# Side-chain changes in a minibinder against a Nocardia DUF6841 protein

The site on this DUF6841 domain-containing protein from Nocardia mixes greasy and charged side chains on a mostly helical surface. A binder has to cover the nonpolar ones without stranding the polar ones, which give up water when buried.

Target sequence, possibly one domain of the protein: MNTSSTTELTTQISRWYESYLEALPGLLTGDLPTLFDYFAVPMLSVSSSGAVTLRNAAEVVNGYVTMFEAAHEAKRRRGVECGHTIRILNARAATISATWEWHDDDGNALAKIPYETLLADSGDGWRIVVITQLDPDLDAAVSPITLQSPSVRLGS

Starting 93-residue minibinder: MSDDADKQLFLTEYAARIIAKGGKIFGNPEEFAEIVEEVLEEVFEKGEEDPDLRRSLSDEELSRYFNMRLMKKLLESEDGEEFLEAFRAARRQ

Backbone model:
């Protein structure tokens, strides 16, 4: 089995993401026939409230029902993808970092939410195995600091 | 108000069509009909809790929401894994 090049993998993930974006309006309004083409069973959903394992198809569907109802209660009716970054991790794994701006029926912007997704290909195509909704308020004003050398740390 | 009543009528008619068709897919037609009726009641209850849900969704969007809740209920049932496999097989044709 030949390992695909980074260029080939990036093309595959880009095509997958375009397909996912095309399907997403239906998924957000309950188009279940396409759900399992894009989401794995099992999968992990992570937010500031914690990590929830969705262990079977019923739990994945219930996660979608809950997300749809919560979004509708918050008046989030339409989404605009504001940009994304694809990172190839290996031949079977990639991440997509994307920011979504959520609007109401009148076109007013209500929220701008970054998401991190981990994709995996277990042999029958790429699917989301982890989805993380980032908290824009927590990290909006602070840049991360990366420490590289132990000699930089005094007193530890 | 009258738009809300139209949506309730739409859902009632939609559920009736699903019951009429679904006995061929689900092995116990009476159990299937009971599940569809339970979903209809749950969607009505949700619409009383959040009236904009019924008012702001098109008929197509509302039918998709109904389908989402129906799939959830079917997958939670005693025969849920068998239903999932039958659904996947039918989708592949």
């Amino acid at each position: 089995m030949n390992t695909s090049s980074t260029t080939e993998l990036t093309t595959q993930i880009s095509r997958w993401y375009e397909s996912y974006l095309e399907a997403l309006p239906g998924l957000l309004t309950g188009d279940l026939p396409t759900l399992f083409d894009y989401f794995a069973v099992p999968m992990l959903s992570v937010s500031s409230s914690g990590a929830v394992t969705l262990r079977n198809a019923a739990e994945v569907v219930n996660g979608y029902v809950t997300m749809f109802e919560a979004a509708h209660e918050a008046k989030r009716r339409r989404g605009v993808e504001c940009g994304h970054t694809i990172r190839i991790l290996n031949a079977r794994a990639a991440t997509i970092s994307a920011t979504w701006e959520w609007h109401d029926d009148d076109g007013n912007a209500l929220a701008k939410i970054p998401y991190e997704t981990l994709l995996a290909d277990s042999g029958d195509g790429w699917r989301i195995v982890v989805i993380t909704q980032l908290d824009p308020d927590l990290d909006a004003a602070v840049s991360p600091i990366t420490l590289q050398s132990p000699s930089v740390r005094l007193g530890s | 108000m009258s738009d809300d009543a139209d949506k309730q009528l739409f859902l009632t008619e939609y559920a009736a069509r699903i019951i009429a068709k679904g006995g061929k897919i689900f092995g116990n037609p009476e159990e299937f009909a009971e599940i569809v009726e339970e979903v209809l009641e749950e969607v009505f209850e949700k619409g009383e809790e959040d009236p904009d849900l019924r008012r702001s969704l098109s008929d197509e969007e509302l039918s998709r929401y109904f389908n989402m809740r129906l799939m959830k209920k079917l997958l939670e049932s005693e025969d849920g894994e068998e239903f999932l496999e039958a659904f996947r097989a039918a989708r592949r044709q």

All structures and effects here are computed from predicted complexes, not measured. Each trial changes the binder and is compared with the parent, the best design so far.

## Trial 1: methionine in place of Leu57, histidine in place of Arg64

Predicted affinity increases, and both changes are kept. The start has no reliable binding mode. Now Met57, in a binder loop, rests on target Phe68, while His64 in helix 4 lies against target Thr29 and Gly30 and hydrogen-bonds to the Thr29 backbone. Either change could be responsible.

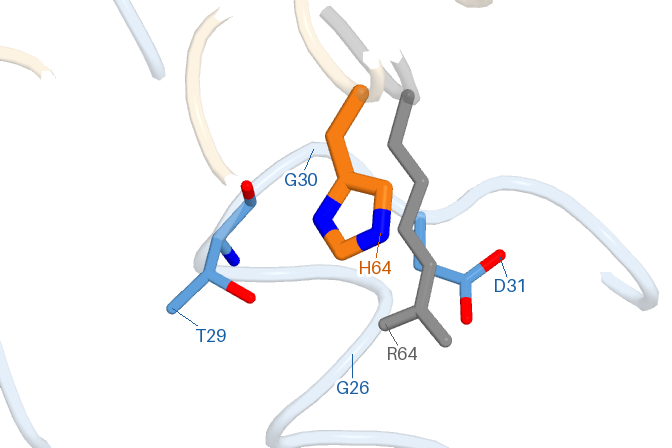
Histidine (orange) in place of Arg64 (gray), with target Gly26, Thr29, Gly30 and Asp31 in blue. The close-ups each come from a single predicted structure, whose polar contacts are dashed; some don't hold up in repeat predictions, and the text doesn't count them.

## Trial 2: lysine in place of Arg91

This helix 5 change scores above the parent and is carried forward. Arginine lies against target Pro33 and Thr34 and pairs with Asp37. Lysine instead forms a salt bridge with target Asp31 and a hydrogen bond to Thr34, perhaps placing the same charge more comfortably.

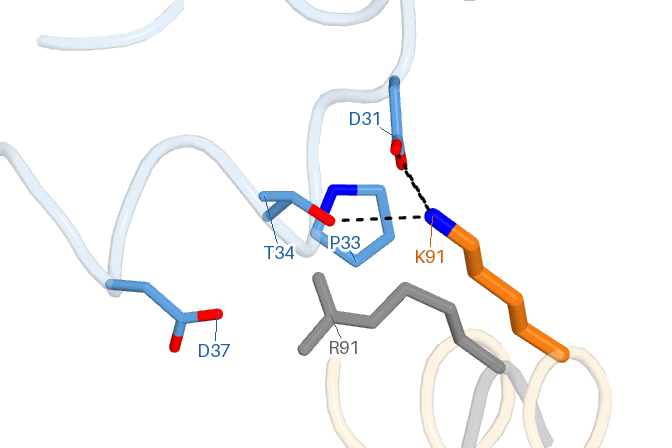
Lysine in place of Arg91, with target Asp31, Pro33, Thr34 and Asp37.

## Trial 3: serine in place of Met57

The change is predicted to be severely damaging. Methionine's contact with target Phe68 gives way to a complex with no dependable arrangement. Serine is probably too short and polar to cover the ring.

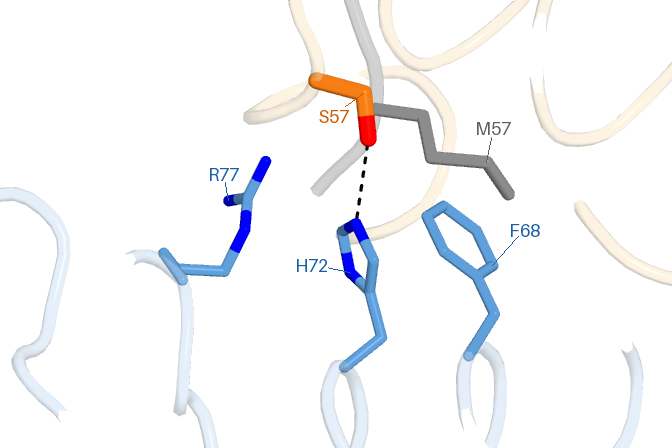
Serine in place of Met57, with target Phe68, His72 and Arg77.

## Trial 4: isoleucine in place of Met68

Predicted affinity decreases. From helix 4, methionine touches target Gly30, Leu32 and Phe68; isoleucine trades Gly30 for Tyr64 and Val65. The contacts alone do not explain the drop, though a stiff, branched side chain may fit less well.

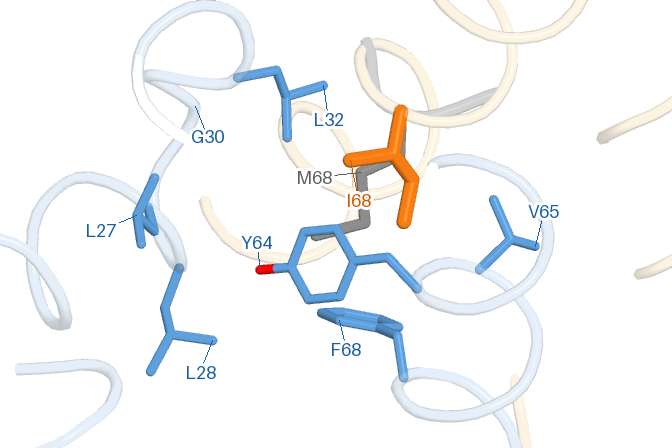
Isoleucine in place of Met68, with target Gly30, Leu32, Tyr64, Val65 and Phe68.

## Trial 5: valine in place of Leu53, glutamine in place of Glu61, arginine in place of Tyr65

The trio scores far below the parent, and no trustworthy pose remains. In the parent, Leu53 of helix 3 covers target Glu69 and His72. On helix 4, Glu61 pairs with target Arg77, and Tyr65 lies on target Phe68 and Glu69, hydrogen-bonding to the latter. Bulk, charge and an aromatic ring go at once, so no single loss can be blamed.

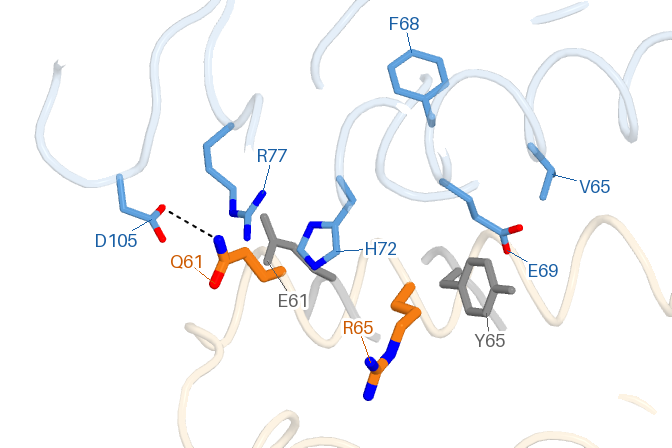
Glutamine in place of Glu61 and arginine in place of Tyr65, with target Phe68, Glu69, His72 and Arg77.

## Trial 6: alanine in place of Lys72

This helix 4 change is predicted to be advantageous and joins the parent. Lysine leans on target Val61 and Asn62, whereas alanine touches only Val61. Binder Lys91 also picks up target Pro33. A methyl group may suit valine better than a long, charged chain does.

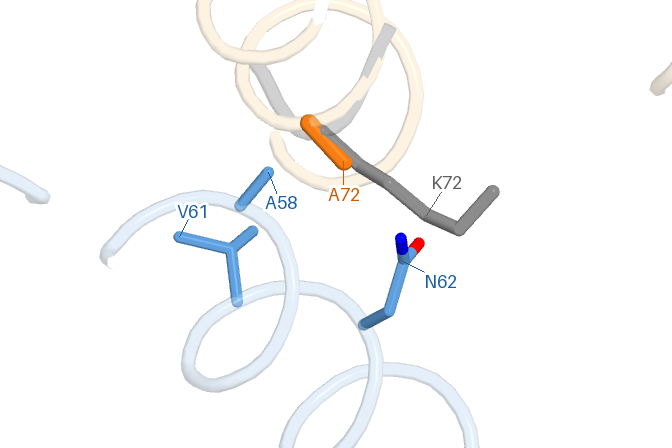
Alanine in place of Lys72, with target Ala58, Val61 and Asn62.

## Trial 7: isoleucine in place of Ser56

The change is expected to hurt badly. Serine, in helix 3, hydrogen-bonds to target His72 and, through the backbone, to Arg77; isoleucine only grazes them. Binder Met57 gains target His72, but binder Leu53 loses target Glu69. The missing hydroxyl is a likely cost.

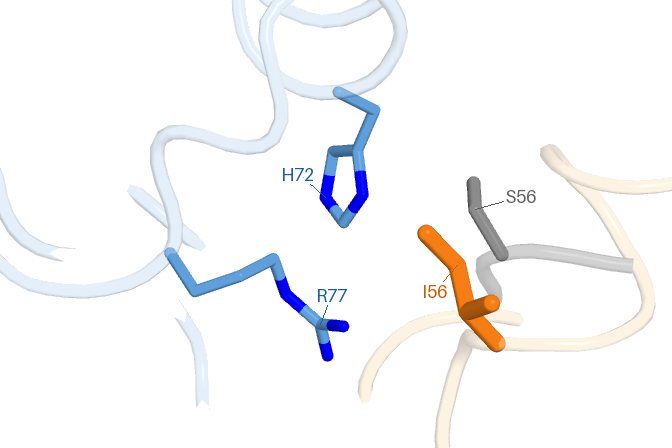
Isoleucine in place of Ser56, with target His72 and Arg77.

## Trial 8: glycine in place of Met1, isoleucine in place of Met68

Together these score below the parent. Neither residue at the binder's first position holds a lasting contact. Isoleucine keeps Met68's current target partners, Tyr64, Val65 and Phe68, and adds Leu32, while binder Leu75 reaches target Phe36. As in trial 4, extra contacts bring no predicted benefit.

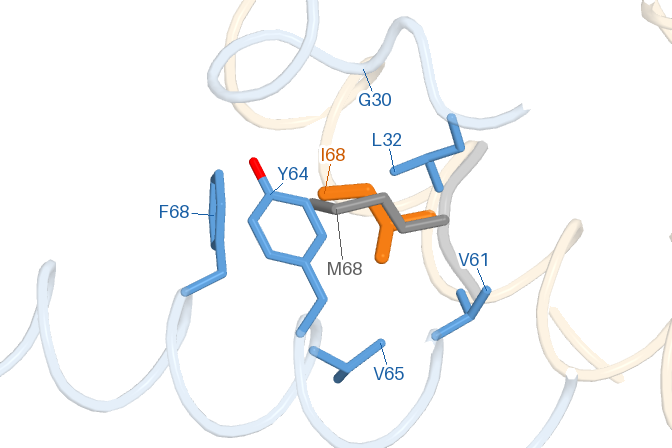
Isoleucine in place of Met68, with target Leu32, Tyr64, Val65 and Phe68.

## Trial 9: tyrosine in place of Glu61

Predicted affinity decreases sharply. The salt bridge to target Arg77 disappears; tyrosine instead lies on target Phe68 and His72 and hydrogen-bonds to the Phe68 backbone. Despite new contacts elsewhere, binder Leu53, Ser56 and Met57 lose their links to target Glu69, Arg77 and Phe68, respectively. The acid seems to hold this region in register.

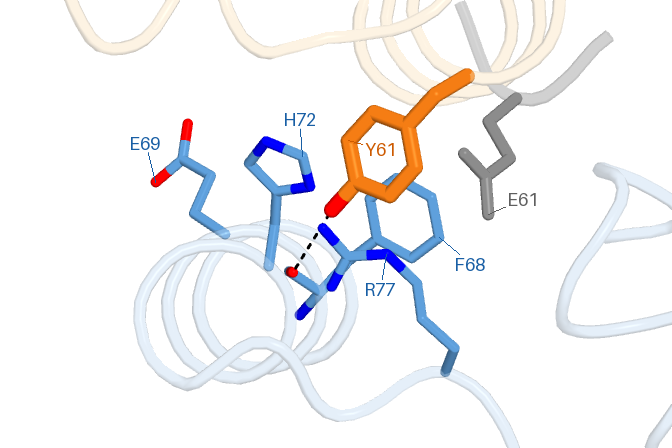
Tyrosine in place of Glu61, with target Phe68, His72 and Arg77.

## Trial 10: glutamate in place of Lys46

This charge reversal in helix 2 is predicted to destabilize the complex. Lysine only skims target Glu69, but glutamate puts a like charge beside it, and binder Arg69 loses its salt bridge to that same residue. Repulsion plausibly outweighs the packing gained around target Pro33 and Phe36.

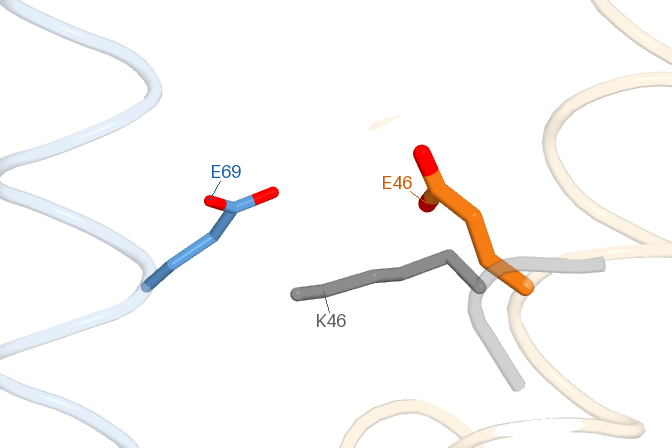
Glutamate in place of Lys46, with target Glu69.

## Trial 11: aspartate in place of Ser56, glutamine in place of His64, methionine in place of Glu76

A large decrease in predicted affinity follows. Binder Asp56 pairs with target Lys75 and touches His72, but lacks serine's hydrogen bonds. Binder position 64 shifts from target Thr29 to Leu28. In helix 4, Met76 exchanges a hydrogen bond to target Asn62 for contact with Ala58. The lost hydrogen bonds may matter, but the effects cannot be separated.

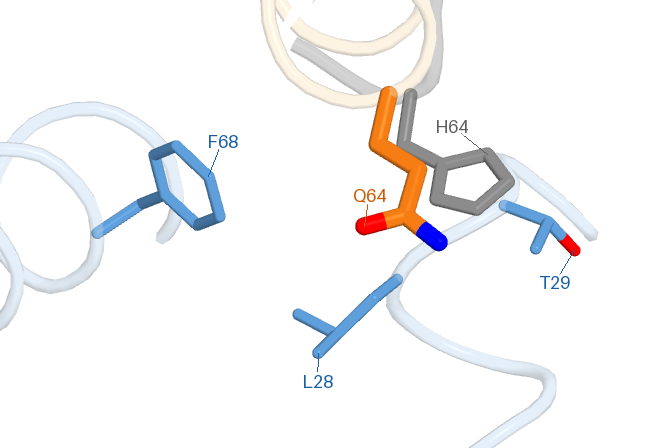
Glutamine in place of His64, with target Leu28, Thr29 and Phe68.

## Trial 12: glutamate in place of Asp52, phenylalanine in place of Leu84, leucine in place of Phe87

The combination is expected to help, and all three changes are kept. Binder position 52, in helix 3, makes no persistent contact either way. In helix 5, Phe84 retains leucine's contact with target Phe36 and adds Ala57, while Leu87 and Lys91 draw back from target Pro33. The larger ring at 84 may fill space better, though it is never tested alone.

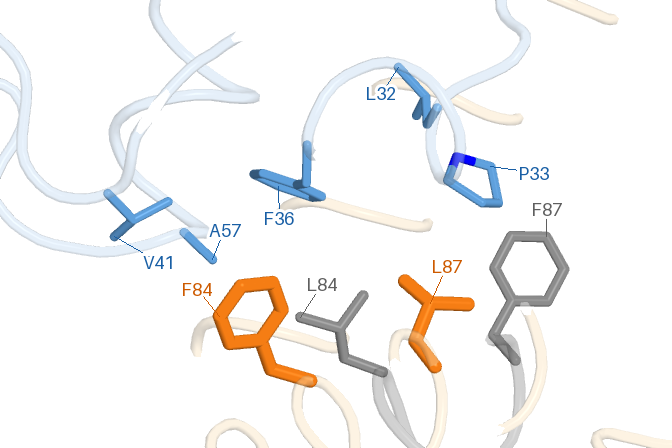
Phenylalanine in place of Leu84 and leucine in place of Phe87, with target Pro33, Phe36 and Ala57.

## Trial 13: leucine in place of Asp4

This helix 1 change scores below the parent. Neither side chain engages the target steadily. Elsewhere, binder Glu61 and Tyr65 gain packing, while binder Ser56 loses its hydrogen bond to target His72. Any effect appears indirect.

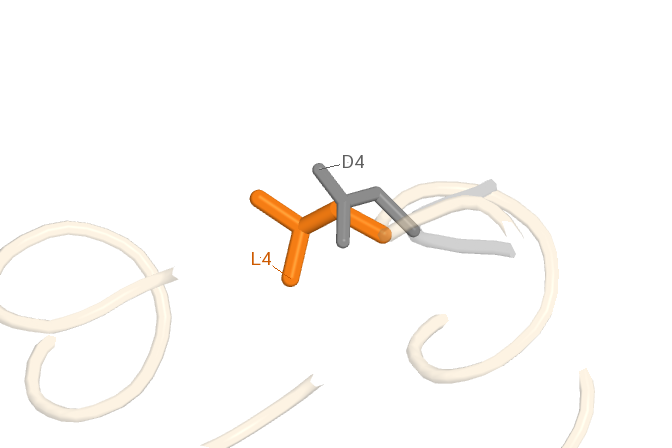
Leucine in place of Asp4, with no target residue near enough to draw.

## Trial 14: isoleucine in place of Ser56

On the current parent, this change is again predicted to be damaging, though less so than in trial 7. Isoleucine now sits against target His72 and keeps the backbone bond to Arg77. It still cannot hydrogen-bond to the histidine, which is the probable shortfall.

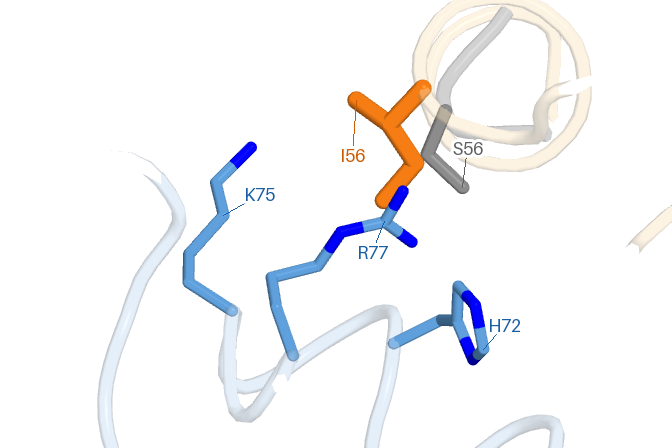
Isoleucine in place of Ser56, with target His72, Lys75 and Arg77.

## Trial 15: leucine in place of Asp4, alanine in place of Glu31

Predicted affinity decreases steeply. Neither binder position, in helices 1 and 2, has a stable target contact before or after. Yet binder Leu53 slides from target Glu69 to Glu73, and binder Ser56 and Lys91 lose hydrogen bonds to target His72 and Thr34. The contacts do not reveal how these distant changes act.

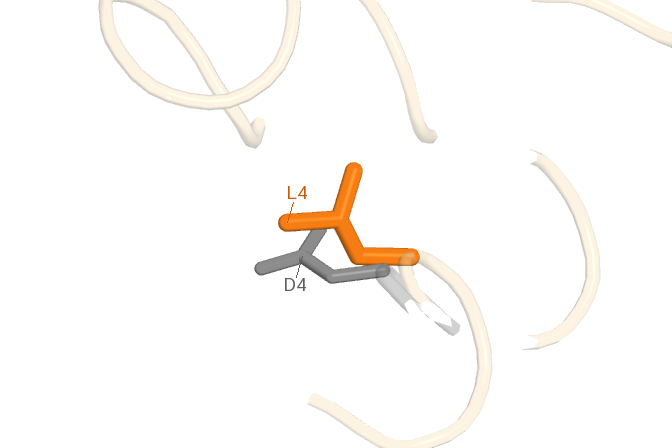
Leucine in place of Asp4, with no target residue within drawing range.

## The resulting design

The best design comes from trial 12 and carries Glu52, Met57, His64, Ala72, Phe84, Leu87 and Lys91. It scores far above the start, with a confidently predicted interface.

Final sequence: MSDDADKQLFLTEYAARIIAKGGKIFGNPEEFAEIVEEVLEEVFEKGEEDPELRRSMSDEELSHYFNMRLMAKLLESEDGEEFFEALRAAKRQ

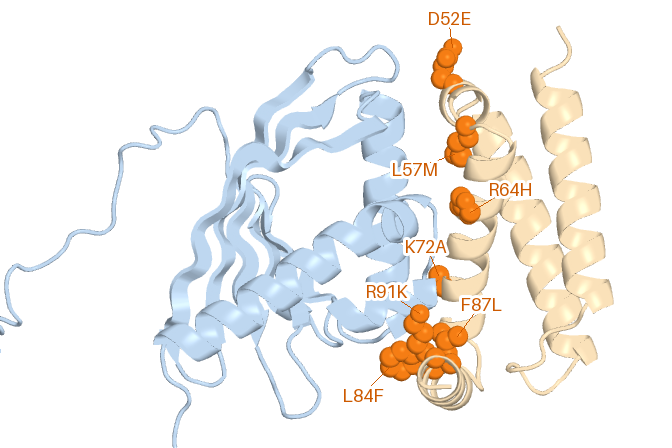
The final complex, with the target pale blue, the binder pale orange and side chains that differ from the start as orange spheres.

## What this target wants

The predictions favor a nonpolar core built largely on helix 4. Binder Met57, Tyr65 and Met68 surround target Phe68, with methionine preferred over serine at 57 and over isoleucine at 68. Binder Met71, a small Ala72, Leu75 and Phe84 extend the cover across target Leu32, Val61, Ala58, Ala57 and Phe36.

Around that core they favor matched polar groups: binder Ser56 for target His72, an acid at 61 for target Arg77, and lysine at 91 near target Thr34. Binder His64 and Glu76 add hydrogen bonds to target Thr29 and Asn62, though neither is tested alone, and binder Arg69 pairs with target Glu69.

They disfavor an acid at binder position 46, beside target Glu69, and trading the polar groups at 56 or 61 for bulk. Even away from the interface, replacing binder Asp4 with leucine is predicted to weaken binding.